# Designing a minibinder for a HEPN domain protein, one substitution at a time

The surface in question is a helical face of a HEPN domain-containing protein from Bacteroidales (the sequence used may be only one domain of it). It offers three kinds of ground: a polar stretch of asparagines, a tyrosine and acidic residues; a small greasy patch; and a run of lysines. The binder is a 65-residue minibinder that covers this face mainly with its third and fourth helices.

Target sequence: MKYKSEENFKAANLLITNNMYAASIHCSYYSCFQLSKYLLKALYDIDYATQESESSGKDSHYYVINEISNKIDPISHIAYIDYNSFIAKLKKLRKKADYSVEAILEEEAVKAYQWADKVMTILNTKH

Starting binder sequence: MSRIERRIERLEERRSPEEQRLFRAVAERYAAGDSRDVVRFAFNYAAEHDIDDDVIDELEELLRA

Modelled complex:
Amino acid sequence: MKYKSEENFKAANLLITNNMYAASIHCSYYSCFQLSKYLLKALYDIDYATQESESSGKDSHYYVINEISNKIDPISHIAYIDYNSFIAKLKKLRKKADYSVEAILEEEAVKAYQWADKVMTILNTKH
Amino acid sequence: MSRIERRIERLEERRSPEEQRLFRAVAERYAAGDSRDVVRFAFNYAAEHDIDDDVIDELEELLRA
């Protein structure tokens, strides 16, 4: 999961330079989501099968985001607020990029990448 | 009423009905003293209901204080 996250983060930037803005936003969001899943497994012993089971019949992203948020809060309450703010904006923009008929602007893809960079920094901070 | 609750009420007055519901729910949870639940509730609600990014940024600034 960690290497998939890193690959998506690099791909997001490359896709912007190639004018593939919707795909870039998708990669920006999933880089963050995949790193969140990896950390729950690697640092907190919540394996991927458990993460899937806890998300059955629900938005599978909610469980992962909620659980990693709860791990960030004791470390830094500011980082907890920032993680939740940036991930909310990314999740909104990914839904637009994946499902809306509206064209995706370069500005939106750049913002998503910048938000993802901040999330990745928070998640890679000492746990 | 706390300073943060008064600030939330002023923000609520200038927003759409959906944003008003968000700010009212934030204020109610904050008055109950459950600030951690407020963060998760507010940002999850904002993502689910396509709340404008400027409102999300204002919530971030408010909650970081």
């Amino acid at each position: 999961m960690k290497y998939k996250s890193e690959e998506n983060f690099k791909a997001a930037n490359l896709l912007i330079t190639n004018n593939m803005y919707a795909a870039s936003i998708h990669c920006s969001y999933y880089s963050c989501f995949q790193l969140s899943k990896y950390l729950l497994k690697a640092l907190y012993d919540i394996d991927y099968a458990t993460q899937e089971s806890e998300s059955s019949g629900k938005d599978s992203h909610y469980y992962v985001i909620n659980e990693i948020s709860n791990k960030i809060d004791p470390i830094s309450h500011i980082a907890y607020i920032d993680y939740n703010s940036f991930i909310a904006k990314l999740k909104k923009l990914r839904k637009k990029a994946d499902y809306s008929v509206e064209a995706i602007l370069e500005e939106e893809a750049v913002k998503a990448y910048q938000w993802a960079d901040k999330v990745m920094t928070i998640l890679n901070t000492k746990h | 009423m706390s300073r943060i609750e008064r600030r939330i009420e002023r923000l609520e007055e200038r927003r759409s009905p959906e944003e008003q519901r968000l700010f009212r729910a934030v204020a109610e949870r904050y008055a109950a003293g459950d600030s951690r639940d407020v963060v998760r509730f507010a940002f999850n609600y904002a993502a689910e209901h396509d709340i404008d990014d400027d409102v999300i940024d204002e919530l971030e600034e408010l909650l970081r204080a």

In the starting model, binder Arg36 and Arg64 pair with target Asp73 and Asp82. Binder Val39 and Phe43 cover the ground around target Tyr80, Ile81, Asn84 and Ser85. Binder Asp53 and Asp57 face target Lys92 and Lys89.

Everything here is computed, not measured: a structure prediction model scored the interface with and without each change, and the difference gave the effect. Whether any of these designs binds in reality is unknown. Each variant is compared with the parent sequence, meaning the best design so far.

## 1. Glu48→Asn

After Glu48→Asn, on helix 3, the binder likely bound as before, so the parent sequence stayed in place. The parent's Glu48 sat close to target Asp59, two negative charges side by side. Asparagine removed that clash and hydrogen-bonded to both Asp59 and Lys95. Elsewhere, binder Leu63 lost its contact with target Ile81. The gain and the loss may have offset each other.

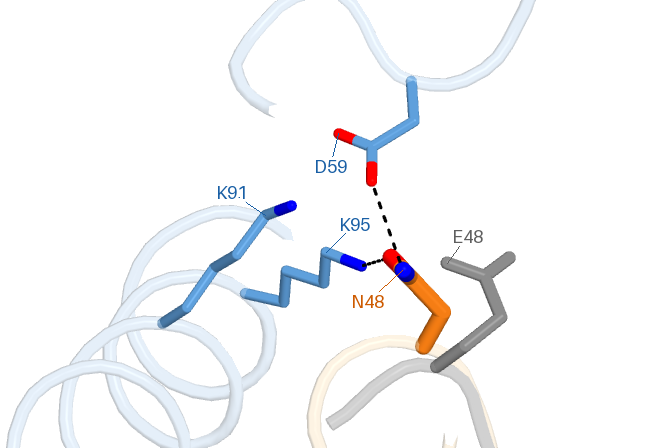
Glu48→Asn, with the old side chain in gray, the new one in orange and target residues Asp59, Lys91 and Lys95 in blue. Each close-up shows one of several predicted models, with close polar atoms joined by dashes; the text counts only contacts that most of the models share.

## 2. Asp52→Pro/Ile56→Pro

Predicted binding to the target, given Asp52→Pro/Ile56→Pro, dropped sharply, and the parent sequence was kept. Asp52 lies in the loop before helix 4 and only brushed target Lys92; Ile56, on helix 4, rested against Lys89 and Lys92. The model could not settle on a reliable interface for the variant, so there are no new contacts to read. Proline fits poorly inside a helix, which may have disturbed helix 4 at position 56, but the pair was tested together and the blame cannot be divided.

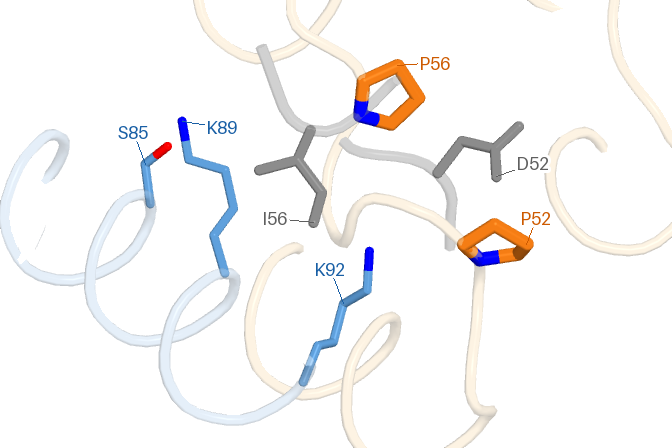
Asp52→Pro and Ile56→Pro, laid onto the earlier design's pose, near target residues Ser85, Lys89 and Lys92.

## 3. Asp52→Leu

With Asp52→Leu installed, the binder was predicted to prove an inferior binder, and the parent sequence held its place. This was the same loop position, now changed alone. Aspartate had only a marginal contact with target Lys92, and the variant gave no dependable interface to compare. Leucine carries no charge to attract a lysine, which may have contributed, though so slight a contact hardly explains the result by itself.

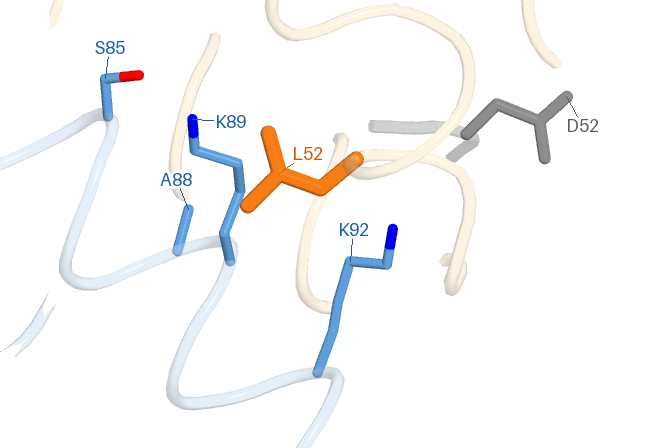
Asp52→Leu, laid onto the earlier design's pose, near target residues Ser85, Ala88, Lys89 and Lys92.

## 4. Val39→Ala/Asp53→Glu

Provided Val39→Ala/Asp53→Glu was present, the binder's hold on the target was expected to loosen, and the parent sequence went forward unchanged. Val39, on helix 3, packed against target Tyr80, Ile81 and Asn84. Asp53, at the start of helix 4, touched Lys89 and formed a salt bridge with Lys92. No trustworthy pose emerged for the variant. Alanine is smaller than valine and probably filled the greasy patch less well, while glutamate kept the negative charge on a longer side chain. The share due to each remains open.

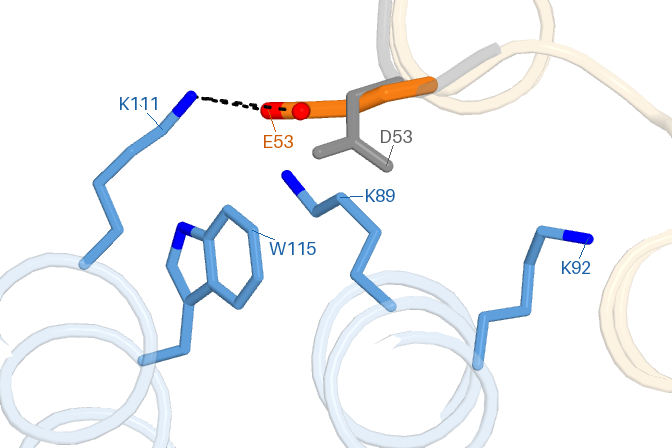
Asp53→Glu, near target residues Lys89, Lys92, Lys111 and Trp115.

## 5. Glu60→Arg

Carrying Glu60→Arg, on helix 4, the binder was predicted to attach more firmly to the target, and this variant became the new parent sequence. The old glutamate hydrogen-bonded to target Ser85 but sat close to Asp82, another negative charge. Arginine formed a salt bridge with Asp82 and lay against Asp82, Ser85 and Phe86. Turning a repulsion into an attraction is the likely reason. Elsewhere, binder Glu48 gained a salt bridge with target Lys95, and binder Arg64 now also packed against Asp82.

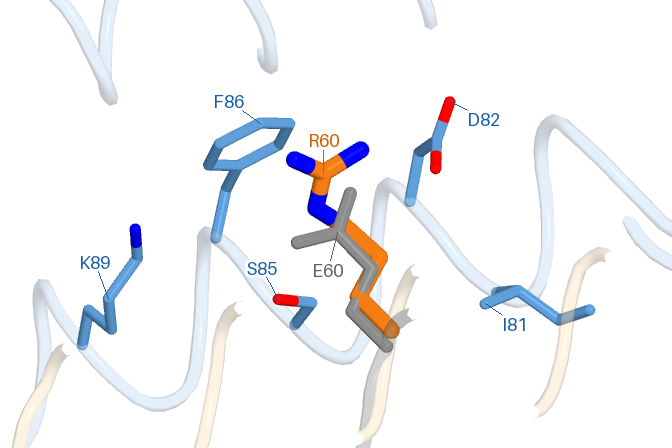
Glu60→Arg, near target residues Ile81, Asp82, Ser85, Phe86 and Lys89.

## 6. Asp57→Val

Carrying Asp57→Val, the binder was predicted to bind far worse than the parent sequence, which therefore stayed. Asp57, on helix 4, formed a salt bridge with target Lys89. The variant's interface was too uncertain to read. Valine cannot pair with a lysine's positive charge, so the loss of that salt bridge probably accounts for at least part of the drop.

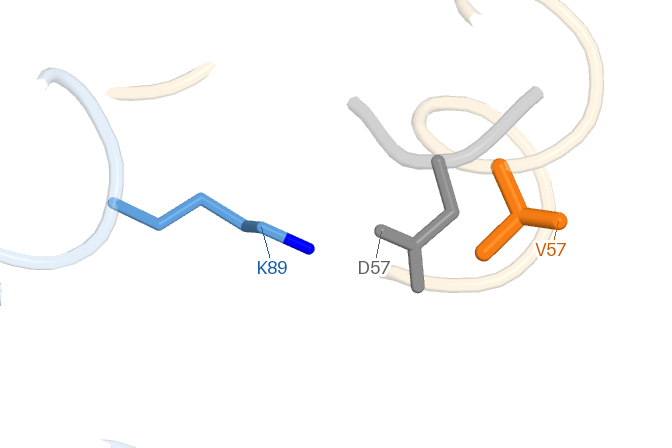
Asp57→Val, near target residue Lys89.

## 7. Ile56→Val

After Ile56→Val, the binder likely bound as before, and the parent sequence was retained. In the current parent, this helix 4 residue rested against target Ser85 and Lys89. Valine kept the contact with Lys89 and gave up the one with Ser85. The two side chains are both greasy and differ little in size, which probably explains why so little changed.

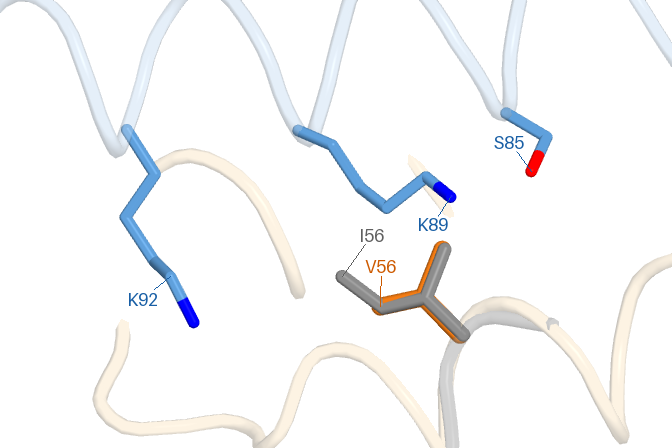
Ile56→Val, near target residues Ser85, Lys89 and Lys92.

## 8. Arg14→Gly/Ala25→Gly/Tyr45→Phe

Predicted binding to the target, given Arg14→Gly/Ala25→Gly/Tyr45→Phe, rose, and the triple variant became the parent sequence. None of the three positions, in a loop, on helix 2 and on helix 3, held a steady contact with the target before or after. The one recorded change lay elsewhere: the side chain of binder Arg36 gained a hydrogen bond to the backbone of target Asn70. The contacts do not show how the substitutions led to this, or which of them mattered.

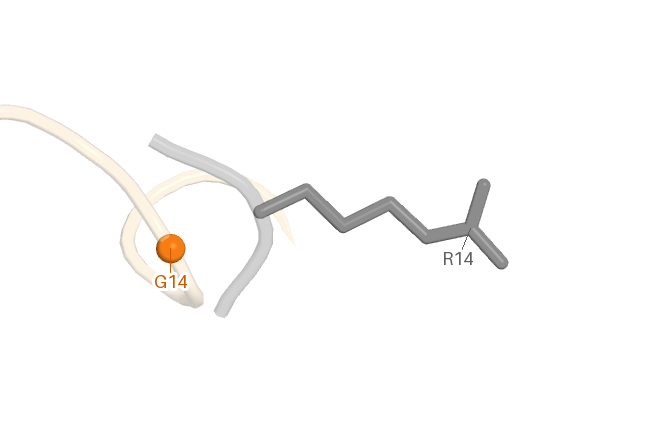
Arg14→Gly, a position with no target residue close enough to be drawn.

## 9. Phe43→Glu/Ala46→Ser

With Phe43→Glu/Ala46→Ser installed, the binder was predicted to prove a far inferior binder, and the parent sequence remained. Both positions are on helix 3. Phe43 packed against target Asn84 and Ser85, while Ala46 had only a marginal contact with Lys92. The model offered no interface firm enough to describe. Replacing a large aromatic ring with a charged side chain on packed ground is the more likely cause, but the two substitutions were not separated.

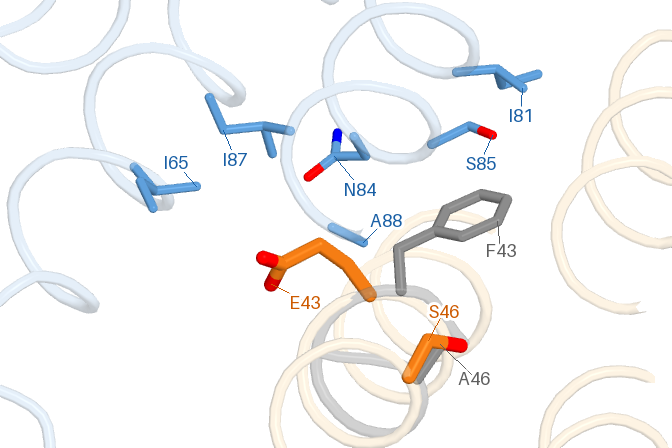
Phe43→Glu and Ala46→Ser, near target residues Ile65, Ile81, Asn84, Ser85, Ile87 and Ala88.

## 10. Ser16→Leu/Arg40→Asn

Provided Ser16→Leu/Arg40→Asn was present, the binder's hold on the target was expected to stay the same, and the parent sequence was not replaced. Ser16, in a loop, had no steady target contact, and neither did leucine. On helix 3, Arg40 hydrogen-bonded to target Asn66 and Asn70; the shorter asparagine hydrogen-bonded to Tyr62 instead. Binder Glu48 also lost salt bridges with Lys91 and Lys95. One polar side chain replaced another on polar ground, which may be why the prediction barely moved.

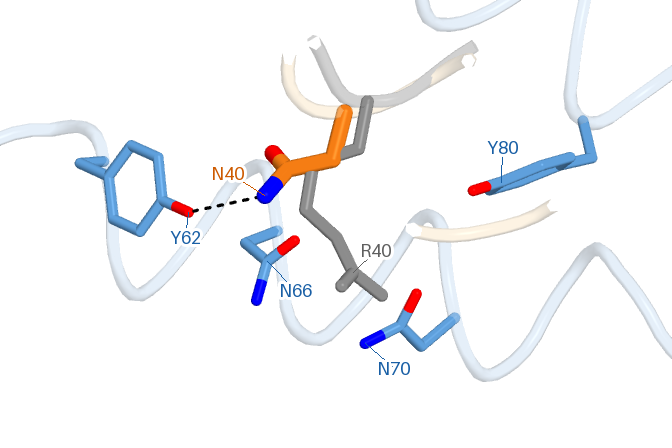
Arg40→Asn, near target residues Tyr62, Asn66, Asn70 and Tyr80.

## 11. Val39→Tyr

Carrying Val39→Tyr, the binder was predicted to attach much less firmly to the target, so the parent sequence stood. As before, Val39 packed on helix 3 against target Tyr80, Ile81 and Asn84. The variant yielded no pose worth interpreting. Tyrosine is much bulkier than valine, and the likely problem is that this close-packed spot had no room for it.

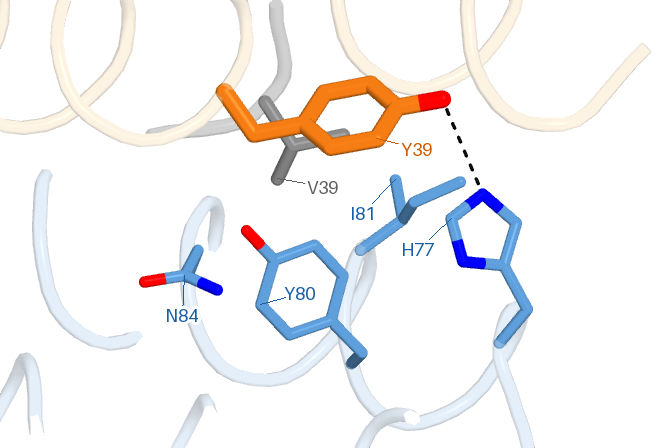
Val39→Tyr, near target residues His77, Tyr80, Ile81 and Asn84.

## 12. Ile4→Thr/Ala42→Gly

Carrying Ile4→Thr/Ala42→Gly, the binder was predicted to bind better than the parent sequence, and it took over that role. Neither position, on helix 1 and helix 3, had a steady target contact before or after. Around them, binder Phe43 gained packing against target Ile81, while Ala47 lost a contact with Lys91 and Glu48 lost salt bridges with Lys91 and Lys95. The added greasy contact may have helped, but the contacts do not settle the matter, and the two substitutions were not tested apart.

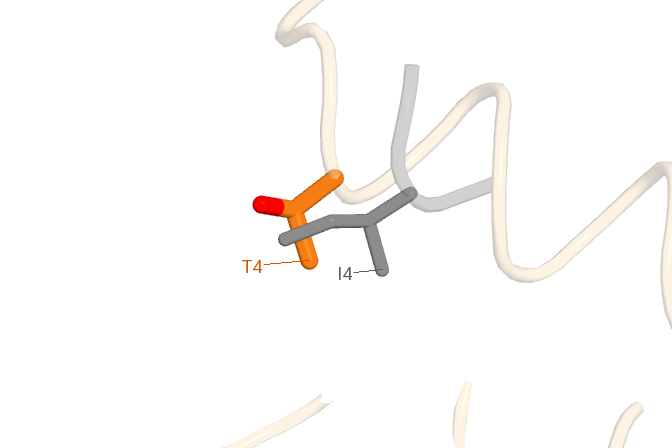
Ile4→Thr, a position with no target residue close enough to be drawn.

## 13. Asn44→Ile/Ala47→Met/Asp53→Trp

After Asn44→Ile/Ala47→Met/Asp53→Trp, the binder was predicted to bind more loosely, and the parent sequence was kept. Asn44, on helix 3, had packed against target Tyr62; isoleucine made only marginal contact there. Ala47 traded its contact with Ala88 and a backbone hydrogen bond to Lys95 for methionine's wider packing on Tyr62, Ala88, Lys91 and Lys92. Asp53 gave up its salt bridge with Lys92, and tryptophan spread over Lys89, Glu108, Lys111 and Trp115.

Other contacts shifted too. Binder Glu48 gained contacts with Tyr62, and Ala46 a backbone hydrogen bond to Lys92, but Arg40 lost its hold on Asn66 and Phe43 its contact with Ile81. Perhaps the extra packing did not repay the lost polar contacts; which substitution cost most is unknown.

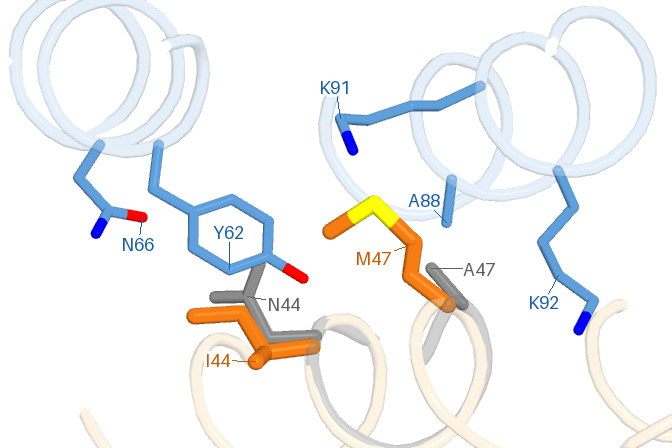
Asn44→Ile and Ala47→Met, near target residues Tyr62, Asn66, Ala88, Lys91 and Lys92.

## 14. Glu48→Asp

Predicted binding to the target, given Glu48→Asp, stayed level, and the parent sequence did not change. This helix 3 position kept its negative charge on a shorter side chain, still close to target Asp59. Nearby, binder Asn44 gained a hydrogen bond to target Asn66 while Arg40 lost one to the same residue. With the charge unchanged, a small effect is unsurprising.

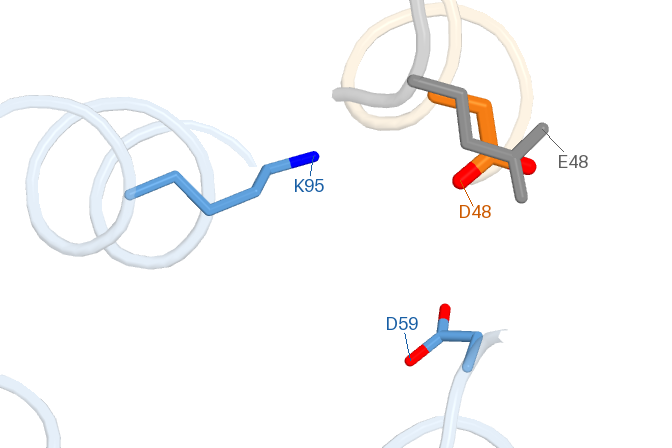
Glu48→Asp, near target residues Asp59 and Lys95.

## 15. Asp34→Asn/Asp52→Ser

With Asp34→Asn/Asp52→Ser installed, the binder was predicted to prove an inferior binder, leaving the parent sequence in place. Asp34, in a loop, had no steady target contact in either form. Asp52 lost its marginal contact with target Lys92 when it became serine. Meanwhile, binder Ala47 regained packing on Lys91, and Glu48 regained salt bridges with Lys91 and Lys95. These contacts do not explain the poorer prediction.

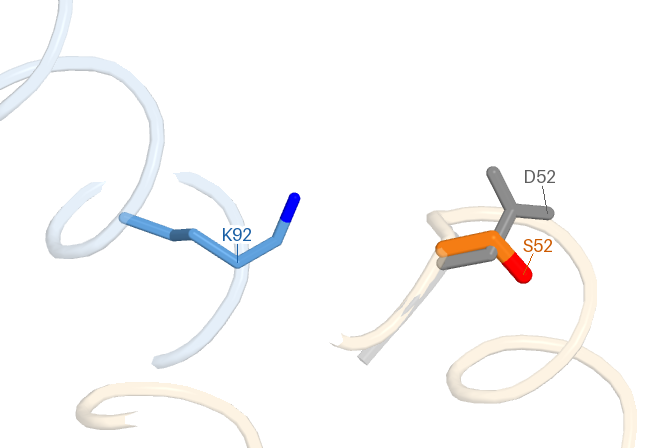
Asp52→Ser, near target residue Lys92.

## 16. Leu22→Met/Tyr30→Trp

Provided Leu22→Met/Tyr30→Trp was present, the binder's hold on the target was expected to stay as it was, and the parent sequence carried on. Both positions are on helix 2, with no steady target contact before or after, and no other contact was recorded as changing. Each swap was also mild, one greasy residue for another and one aromatic for another, which fits the level result.

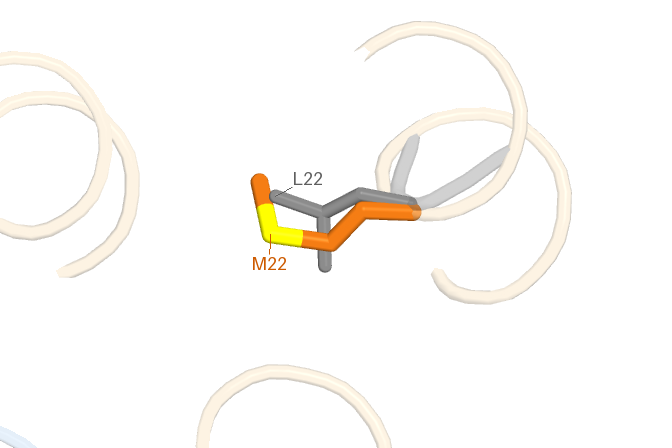
Leu22→Met, a position with no target residue close enough to be drawn.

## 17. Phe43→Glu/Asp52→Glu

Carrying Phe43→Glu/Asp52→Glu, the binder was predicted to attach far less firmly to the target, and the parent sequence stayed. In this parent, Phe43 packed against target Ile81, Asn84 and Ser85, and Asp52 brushed Lys92. Again the model found no interface it could support. Asp52→Glu kept the negative charge, so the charged group replacing Phe43 on greasy ground is the likelier culprit, though the pair was not split.

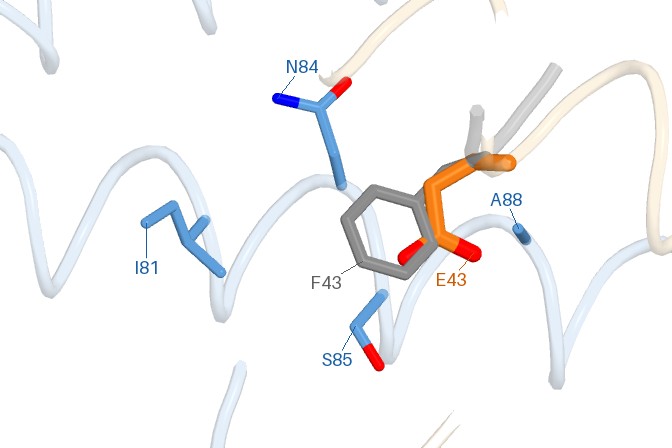
Phe43→Glu, near target residues Ile81, Asn84, Ser85 and Ala88.

## The final design

The overall best was the parent sequence set by Ile4→Thr/Ala42→Gly. It also carries Glu60→Arg and Arg14→Gly/Ala25→Gly/Tyr45→Phe, and its binding is predicted to be far better than the starting design's.

Final binder sequence: MSRTERRIERLEEGRSPEEQRLFRGVAERYAAGDSRDVVRFGFNFAAEHDIDDDVIDELRELLRA

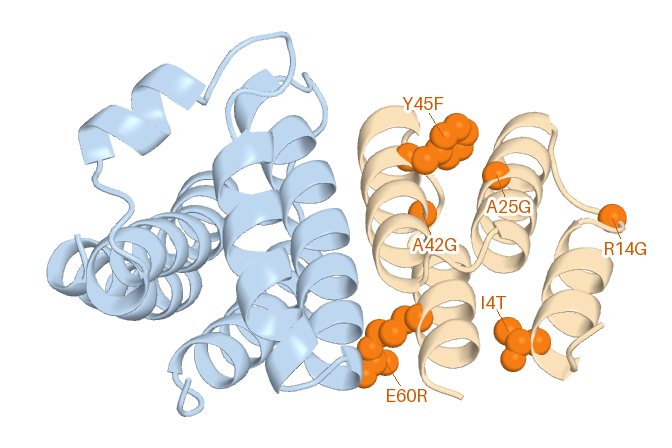
The whole final complex, with the target in pale blue, the binder in pale orange and the side chains that differ from the start as orange spheres.

## What this target wants from a binder

The predictions favor matching charge to charge. Target Asp82 is best met by positive side chains: arginine at binder position 60 was the clearest single gain, and Arg64 pairs with the same residue. Arg36 does similar work at target Asp73, though it was never varied. Against the lysines, position 57 needs its aspartate, since valine there was predicted to be very costly. Asp53 pairs with Lys92 and looks worth keeping, although it was changed only alongside other residues.

The greasy patch around target Ile81 calls for side chains of the right size. Position 39 favors valine: tyrosine was predicted to do great harm, and alanine did poorly in a pair. Position 43 appears to need its phenylalanine, since both variants with glutamate there fell sharply, each with a second substitution present. Position 56 accepts isoleucine or valine; proline is best avoided there, with the caveat that it was tested only in a pair.

Some positions are more forgiving. Position 48 took asparagine or aspartate without a predicted change, and its salt bridges with the lysines came and went without tracking the outcome. Position 40 tolerated asparagine in a pair. Position 52 is less forgiving than its faint contact suggests: leucine alone was predicted to weaken binding, and every pair that changed this aspartate did worse too.

Finally, residues away from the target can matter. Two groups of substitutions with no steady target contact were predicted to improve binding, for reasons the contacts do not reveal, so they are better treated as leads to test one at a time than as rules.